# Binder mutations against a Bradyrhizobium HTH-type regulator

The target is the HTH-type transcriptional regulator MT1864/Rv1816-like C-terminal domain-containing protein from Bradyrhizobium.

Target sequence: MVSNSWDRRLADELIAELEAYTGERRSVREMRKFLALKAYRGLLDRLHSARRGKTSHQALRSVAYAMREFAIERPVLAAAALRTPATDCREWNEAHARLDDFMLNLLAECRIHGKAANTALCTLKSLVRGFVLHEVLNSFLTAFSYADVYDGAIDIFIAGTSALPGDSDADVR

Starting minibinder sequence: MDEKEEEIFEFIKDLIKEDVGVKLSDKQVNAIMEAIELMDKGFADINAPVHLIRRLIPSASRDKAIKIVNKIREKMREVR

In silico complex, binder last:
């Protein structure tokens, strides 16, 4: 059921993306860069839309839902977005940094800065990746929908970020 | 280019030429590598790279595509 339909969607997506790829170089690295750049742009566009008209924790929650939806809808791009940029490729590293900067700015709106913000971002990335992998493998073996469990996981994450040691001036401003 | 990734790339090209008699483009070989990596990372099951191979090489039977995927996976484990 899920593996057959999902597997076909992923394979068809990969074919479509590689037919769209116009690069001359035959290397896996150049193909992976192409996919990663497209993934960062596509994801960032969705995150901008998801946060529009929202603030603080509302925006953070909405963005977290959009991250899951993107990964479920575009498995090839989601996997590409998780790849570490090649250290010597400025374009790739800058595109990755724009996505991280968006997330760090959003966390800053929640009064989470510095080391705490990096911890929160790493936590959110890990949570999204883990839940998407469990969902596509159907490996939680839960009686509840994956959407419901994810909603609860985001509740835990947001509550946890409120407990992080950060700048103490958010509530008096 | 990663030397290990280039070794796997050339293995796939040679395997497909020998087993199916088809010369794949570099993009097609890269697609097969990526599909198998996604399967190994848990994003897909074996049907993803099998379906991909059969789309790229319509003459390949499902059984042949499975054997090709398994040979490539074995090579990846040897190299990596």
């Amino acid at each position: 059921m899920v593996s057959n339909s999902w597997d076909r969607r992923l394979a068809d997506e990969l074919i479509a993306e590689l037919e769209a790829y116009t690069g001359e170089r035959r290397s896996v690295r150049e193909m992976r860069k192409f996919l990663a750049l497209k993934a960062y742009r596509g994801l960032l566009d969705r995150l901008h839309s998801a946060r529009r008209g929202k603030t603080s924790h509302q925006a953070l929650r909405s963005v977290a839902y959009a991250m899951r939806e993107f990964a479920i809808e575009r498995p090839v791009l989601a996997a590409a977005a998780l790849r570490t940029p090649a250290t010597d490729c400025r374009e790739w590293n800058e595109a990755h940094a724009r996505l991280d900067d968006f997330m760090l700015n959003l966390l800053a709106e929640c009064r989470i800065h510095g080391k705490a913000a990096n911890t929160a971002l790493c936590t959110l990335k890990s949570l999204v990746r883990g839940f998407v992998l469990h969902e596509v493998l159907n490996s939680f073996l839960t009686a509840f929908s994956y959407a419901d469990v994810y909603d609860g996981a985001i509740d835990i994450f947001i509550a946890g970020t409120s407990a992080l040691p950060g700048d103490s001036d958010a509530d008096v401003r | 280019m990663d030397e290990k990734e280039e070794e796997i790339f050339e293995f796939i090209k040679d395997l497909i030429k020998e087993d199916v008699g088809v010369k794949l483009s570099d993009k097609q070989v890269n697609a097969i590598m990526e599909a198998i990596e996604l399967m190994d990372k848990g994003f897909a099951d074996i049907n993803a790279p099998v379906h991909l191979i059969r789309r790229l090489i319509p003459s390949a039977s499902r059984d042949k595509a499975i054997k090709i995927v398994n040979k490539i996976r074995e090579k990846m484990r040897e190299v990596r």

All structures and binding changes described here are computed predictions, not measurements.

## Phe43→Met

Binder Phe43, in a loop, rests against target Ala79, Leu82 and Leu133, and its backbone hydrogen-bonds to Trp6. Carrying Phe43→Met, the binder is predicted to attach less firmly, so the starting design remains the parent. Methionine keeps the backbone bond and Ala79 and reaches target Arg129, but loses the leucines. The aromatic ring probably fills this hydrophobic patch better.

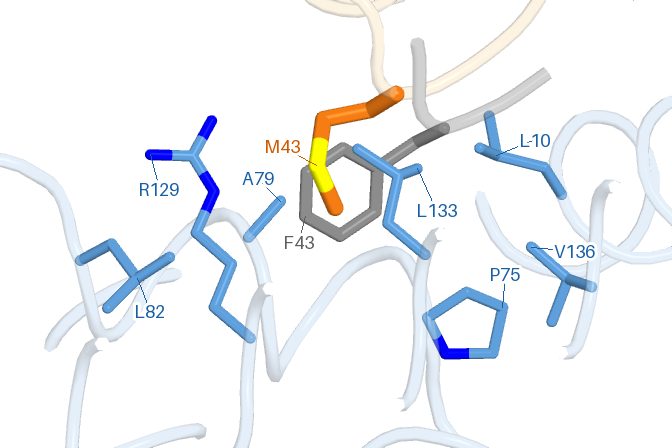
Phe43→Met near Ala79, Leu82 and Leu133, with the old side chain gray, the new one orange and target residues blue. Each close-up shows one of several predicted models, with close polar atoms joined by dashes; the description keeps to bonds found in a majority of the models.

## Leu56→Tyr

Leu56, in binder helix 3, has no consistent contact with the target. In the Leu56→Tyr mutant, predicted recognition of the target is better, and this becomes the parent. Tyrosine reaches target Ile15, while binder Leu52 gains target Leu14 and binder Lys27 bonds to the backbone of target Glu19. The longer side chain likely extends the hydrophobic interface.

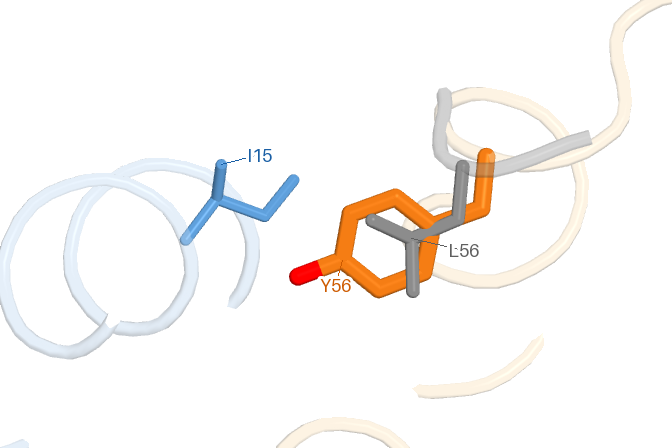
Leu56→Tyr beside target Ile15.

## Ala48→Arg

Ala48, in binder helix 3, lies against target Asp7. The expected effect of Ala48→Arg on affinity is severely detrimental, and alanine stays. The mutant cannot be placed reliably on the target, so its contacts are unknown. Arginine could in principle pair with the aspartate, but there is probably no room for it.

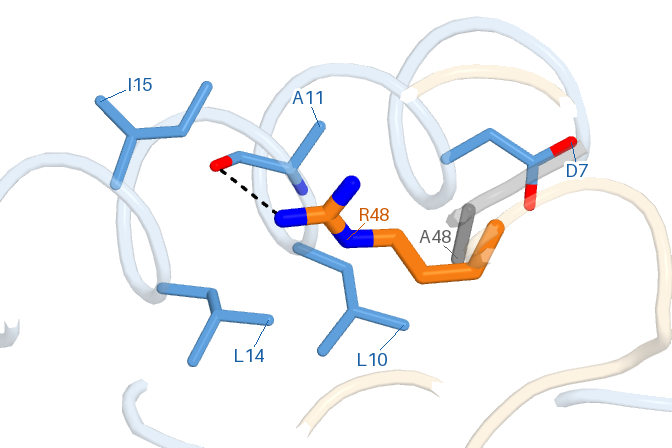
Ala48→Arg with target Asp7, Leu10 and Ala11.

## Lys27→Arg

Lys27, in binder helix 2, hydrogen-bonds to the backbone of target Glu19 and Tyr21 and touches the similarly charged Arg26. The Lys27→Arg mutant is modelled to bind about as strongly as the parent and is not kept. Arginine retains the Glu19 bond and stays near Arg26 but loses the Tyr21 bond, suggesting that either long hydrogen-bond donor serves.

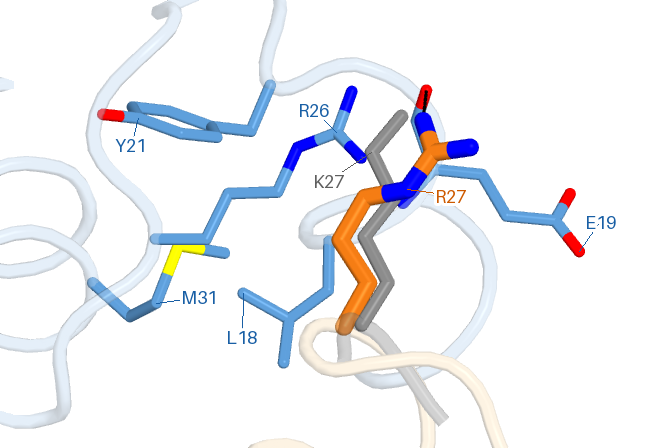
Lys27→Arg with target Glu19, Tyr21 and Arg26.

## Ala48→Lys

This mutation replaces the methyl group of binder Ala48, which touches target Asp7, with a flexible, positive chain. Carrying Ala48→Lys, the binder is predicted to attach far less firmly, and the parent stands. As with arginine, no dependable bound arrangement emerges. Crowding is a plausible cause, although these mutants do not separate size from charge.

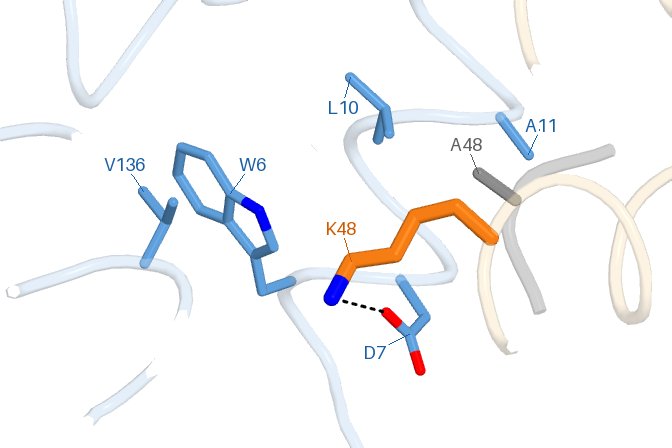
Ala48→Lys with target Trp6, Asp7 and Leu10.

## Ala31→Leu

Ala31, in binder helix 2, only grazes target Leu14 and Leu18. In the Ala31→Leu mutant, predicted recognition is much poorer, and alanine is retained. Leucine engages target Leu14, Ile15 and Leu18, but binder Leu52 loses Leu14, binder Tyr56 loses Ile15, and binder Lys27 loses its Glu19 bond. The added bulk appears to gain local contact by displacing its neighbours.

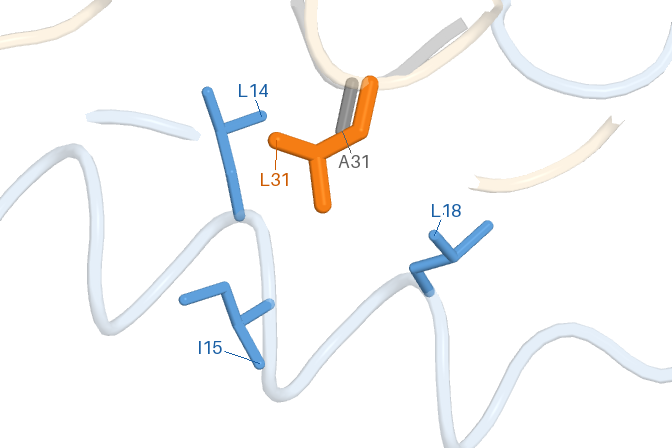
Ala31→Leu among target Leu14, Ile15 and Leu18.

## Glu34→Ser

Glu34, in binder helix 2, forms salt bridges with target Arg32 and Arg83 and lies along Leu14 and Met31. The expected effect of Glu34→Ser on affinity is detrimental, so the parent is unchanged. Of these partners, serine keeps only Leu14. It is probably too short to offer anything in exchange for the lost ion pairs.

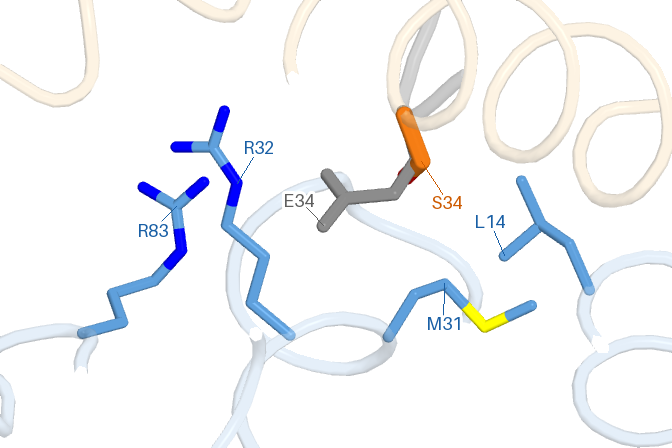
Glu34→Ser with target Leu14, Met31, Arg32 and Arg83.

## Asn30→Leu

Asn30, in binder helix 2, hydrogen-bonds to the backbone of target Arg26 and touches Met31. The Asn30→Leu mutant is modelled to bind more strongly than the parent, and the mutation is carried forward alongside Leu56→Tyr. Leucine gives up the hydrogen bond and nestles among target Leu18, Val28 and Met31. These nonpolar surroundings likely suit a hydrocarbon better than an amide.

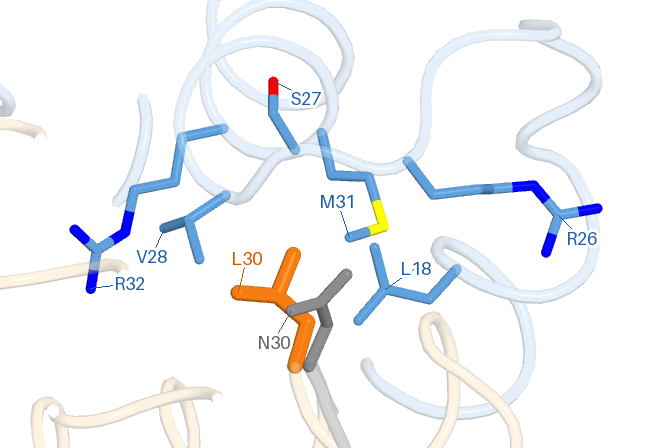
Asn30→Leu with target Leu18, Arg26, Val28 and Met31.

## Asp2→Glu

Asp2, in the binder's N-terminal loop, forms a salt bridge with target Arg29. Carrying Asp2→Glu, the binder is predicted to attach about as firmly, and aspartate stays. Glutamate merely brushes Arg29, which suggests that this ion pair contributes little.

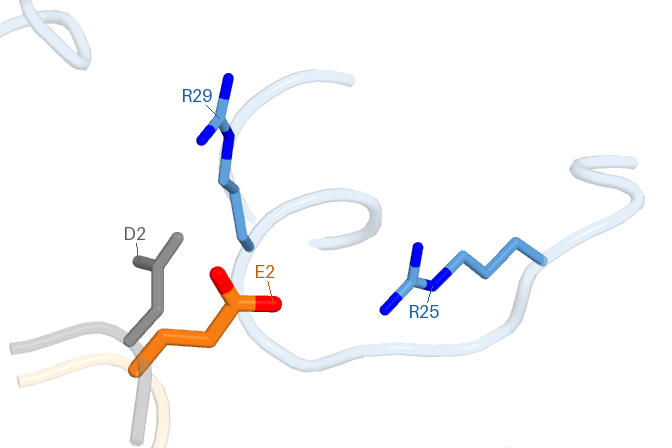
Asp2→Glu near target Arg25 and Arg29.

## Glu34→Met

In the current parent, binder Glu34 touches target Leu14 and pairs with Arg32 and Arg83. In the Glu34→Met mutant, predicted recognition is essentially intact, and the parent stands. Methionine forfeits the salt bridges but contacts target Leu14 and Leu35. Unlike serine, it may be long enough to compensate through hydrophobic contact.

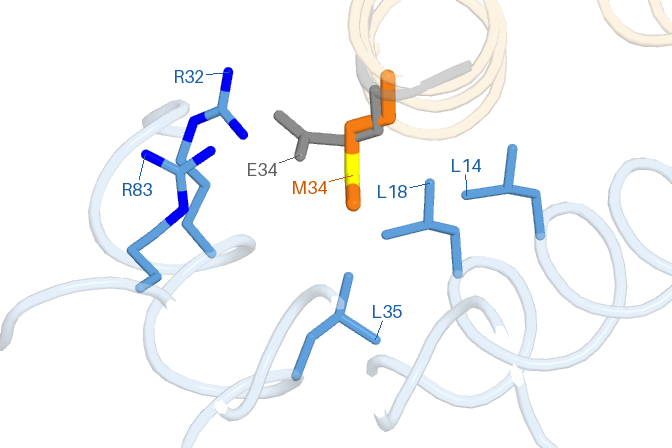
Glu34→Met with target Leu14, Arg32, Leu35 and Arg83.

## Asp45→Thr

Binder Asp45, in a loop, hydrogen-bonds through its backbone to target Asp7. Little effect on affinity is expected from Asp45→Thr, which is not adopted. Threonine preserves that bond, adds another to Asp7 and touches target Val2. These extra contacts do not explain the unchanged outcome.

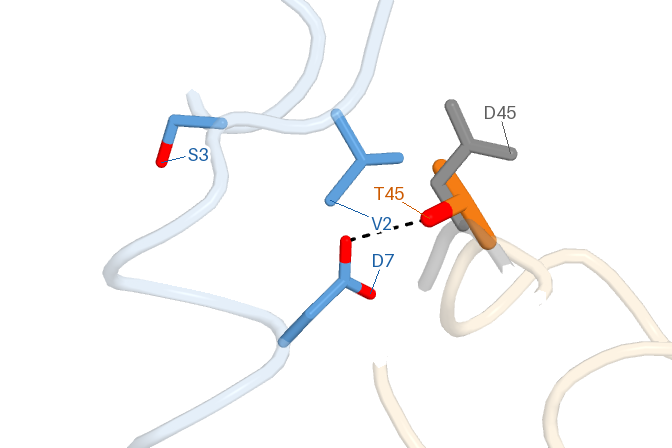
Asp45→Thr with target Val2, Ser3 and Asp7.

## Glu34→Trp

Here a large aromatic ring replaces binder Glu34, which adjoins target Leu14 and bridges to Arg32 and Arg83. The Glu34→Trp mutant is modelled to bind less strongly than the parent and is dropped. Tryptophan touches target Leu14, Leu18, Met31, Arg32 and Leu35, yet the salt bridges vanish and binder Leu52 loses Leu14. The rigid ring probably fits less easily than flexible methionine.

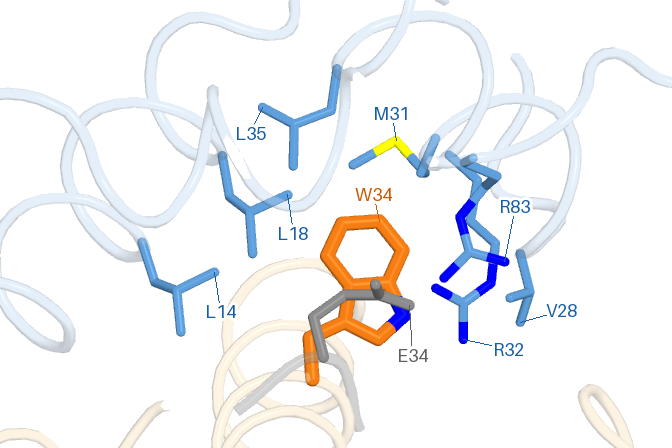
Glu34→Trp with target Leu14, Leu18, Met31, Arg32 and Leu35.

## Glu5→Asp

Glu5, in binder helix 1, touches target Val28 and forms a salt bridge with Arg32. Carrying Glu5→Asp, the binder is predicted to attach with similar firmness, and glutamate remains. The shorter acid makes the same contacts, so chain length seems to matter little here.

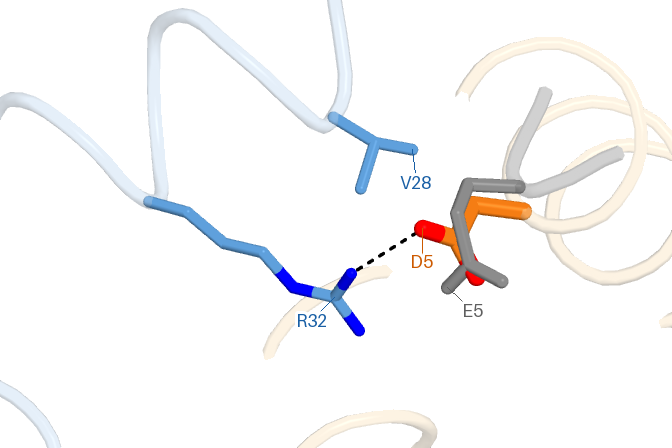
Glu5→Asp beside target Val28 and Arg32.

## Ala44→Val

Binder Ala44, in a loop, sits against target Leu10. In the Ala44→Val mutant, predicted recognition is about the same, and the parent is kept. Valine adds contact with target Asp7, while binder Phe43 loses target Leu133. The gain and loss may offset each other.

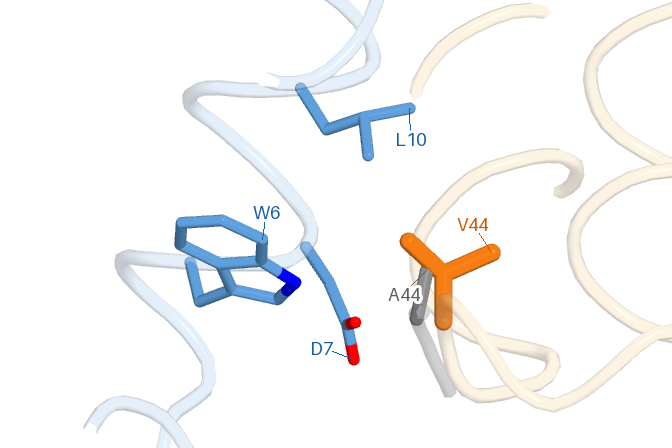
Ala44→Val with target Trp6, Asp7 and Leu10.

## Met33→Leu

Met33, in binder helix 2, leans on target Val28. No appreciable effect on affinity is expected from Met33→Leu, and it is not carried forward. Leucine also meets Val28, apparently supplying equivalent hydrophobic surface.

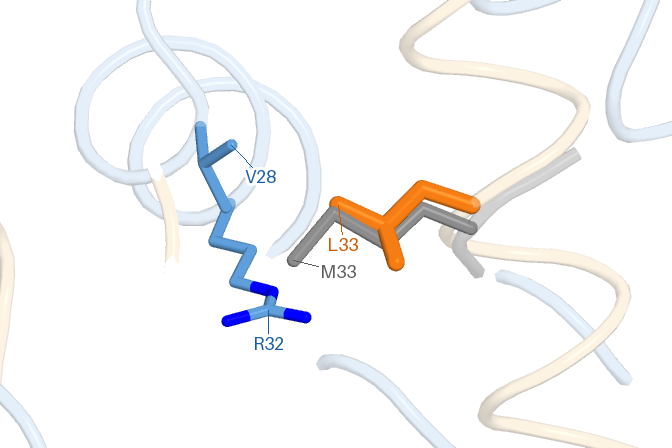
Met33→Leu near target Val28 and Arg32.

## Glu37→Asn

Glu37, in binder helix 2, forms salt bridges with target Arg32 and Arg83. The Glu37→Asn mutant is modelled to bind about as strongly as the parent, which stays in place. Asparagine loses the bridges and only skims Arg32. This charge may be dispensable because binder Glu34 already engages the same arginines.

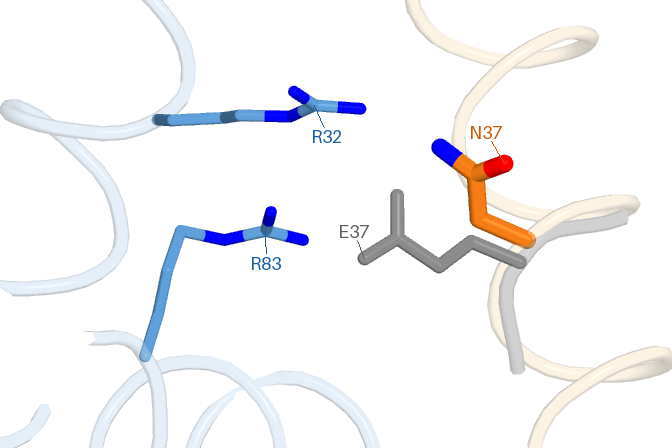
Glu37→Asn with target Arg32 and Arg83.

## Met33→Ile

This mutation puts a β-branched side chain in place of binder Met33, which contacts target Val28. Carrying Met33→Ile, the binder is predicted to attach more firmly, making this the new parent. Isoleucine still touches Val28. Elsewhere, binder Asp26 gains target Arg25 and binder Lys27 bonds to the backbone of target Leu18, while binder Asp2 and Glu5 lose salt bridges. The stiffer side chain may subtly reseat the binder, but the contacts give no clear explanation.

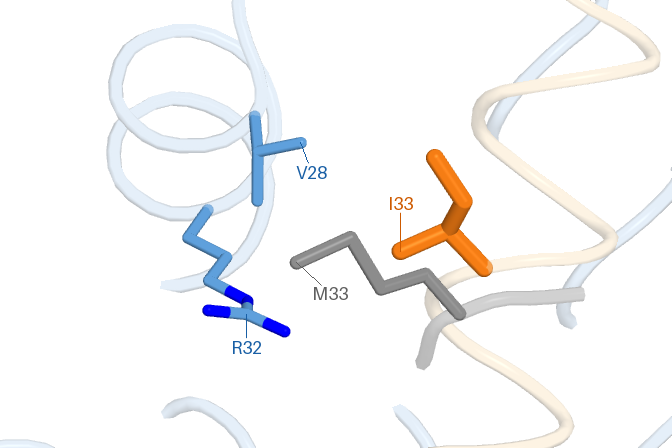
Met33→Ile near target Val28 and Arg32.

## Glu34→Lys

Binder Glu34 now lies against target Leu14 and Met31 and remains paired with Arg32 and Arg83. The expected effect of Glu34→Lys on affinity is severely detrimental, and glutamate is retained. Lysine keeps Leu14 but brings positive charge close to Arg32, and binder Glu6 and Glu10 lose their bridges to target Arg26. Repulsion likely explains why it fares worse than the neutral replacements.

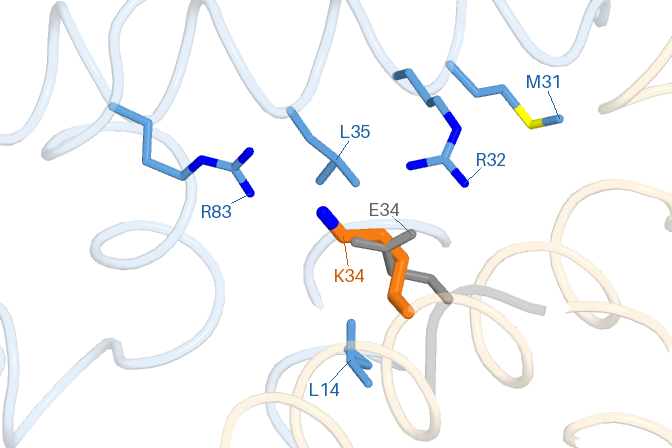
Glu34→Lys with target Leu14, Met31, Arg32 and Arg83.

## Asn30→Leu/Met33→Ile/Leu56→Tyr

The best design overall combines Asn30→Leu/Met33→Ile/Leu56→Tyr. It is predicted to bind far better than the starting design, and its interface is modelled with confidence.

Final sequence: MDEKEEEIFEFIKDLIKEDVGVKLSDKQVLAIIEAIELMDKGFADINAPVHLIRRYIPSASRDKAIKIVNKIREKMREVR

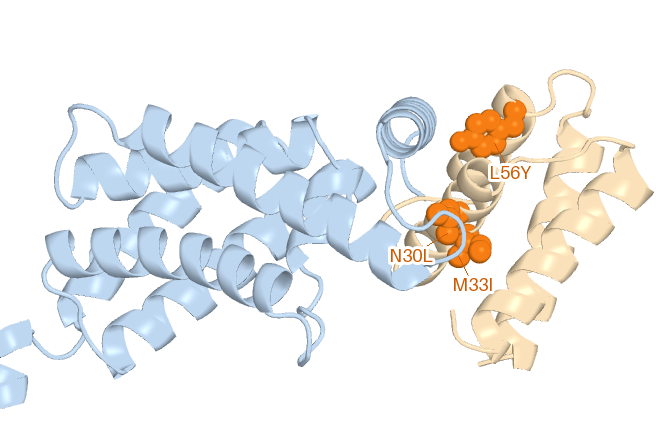
The final complex, with the target pale blue, the binder pale orange and the side chains of Asn30→Leu/Met33→Ile/Leu56→Tyr as orange spheres.

## What the predictions favor

The predictions favor well-fitted nonpolar contact with target Leu14, Ile15, Leu18, Val28 and Met31. On the binder, this means leucine at position 30, isoleucine rather than methionine or leucine at 33, and tyrosine at 56 to reach Ile15. At binder position 43, phenylalanine is preferred to methionine for the patch around target Ala79, Leu82 and Leu133.

Binder position 34 is well served by glutamate, which pairs with target Arg32 and Arg83, although methionine does about as well. Position 27 accepts lysine or arginine as a donor to the target backbone. The mutations tried at binder positions 2, 5, 37, 44 and 45 make little predicted difference.

The predictions disfavor serine, tryptophan and especially lysine at binder position 34. They also favor keeping alanine at 31 and 48, avoiding the bulk of leucine at the former and long, positive side chains at the latter. A larger residue that touches more of the target appears to help only if its neighbours can stay seated.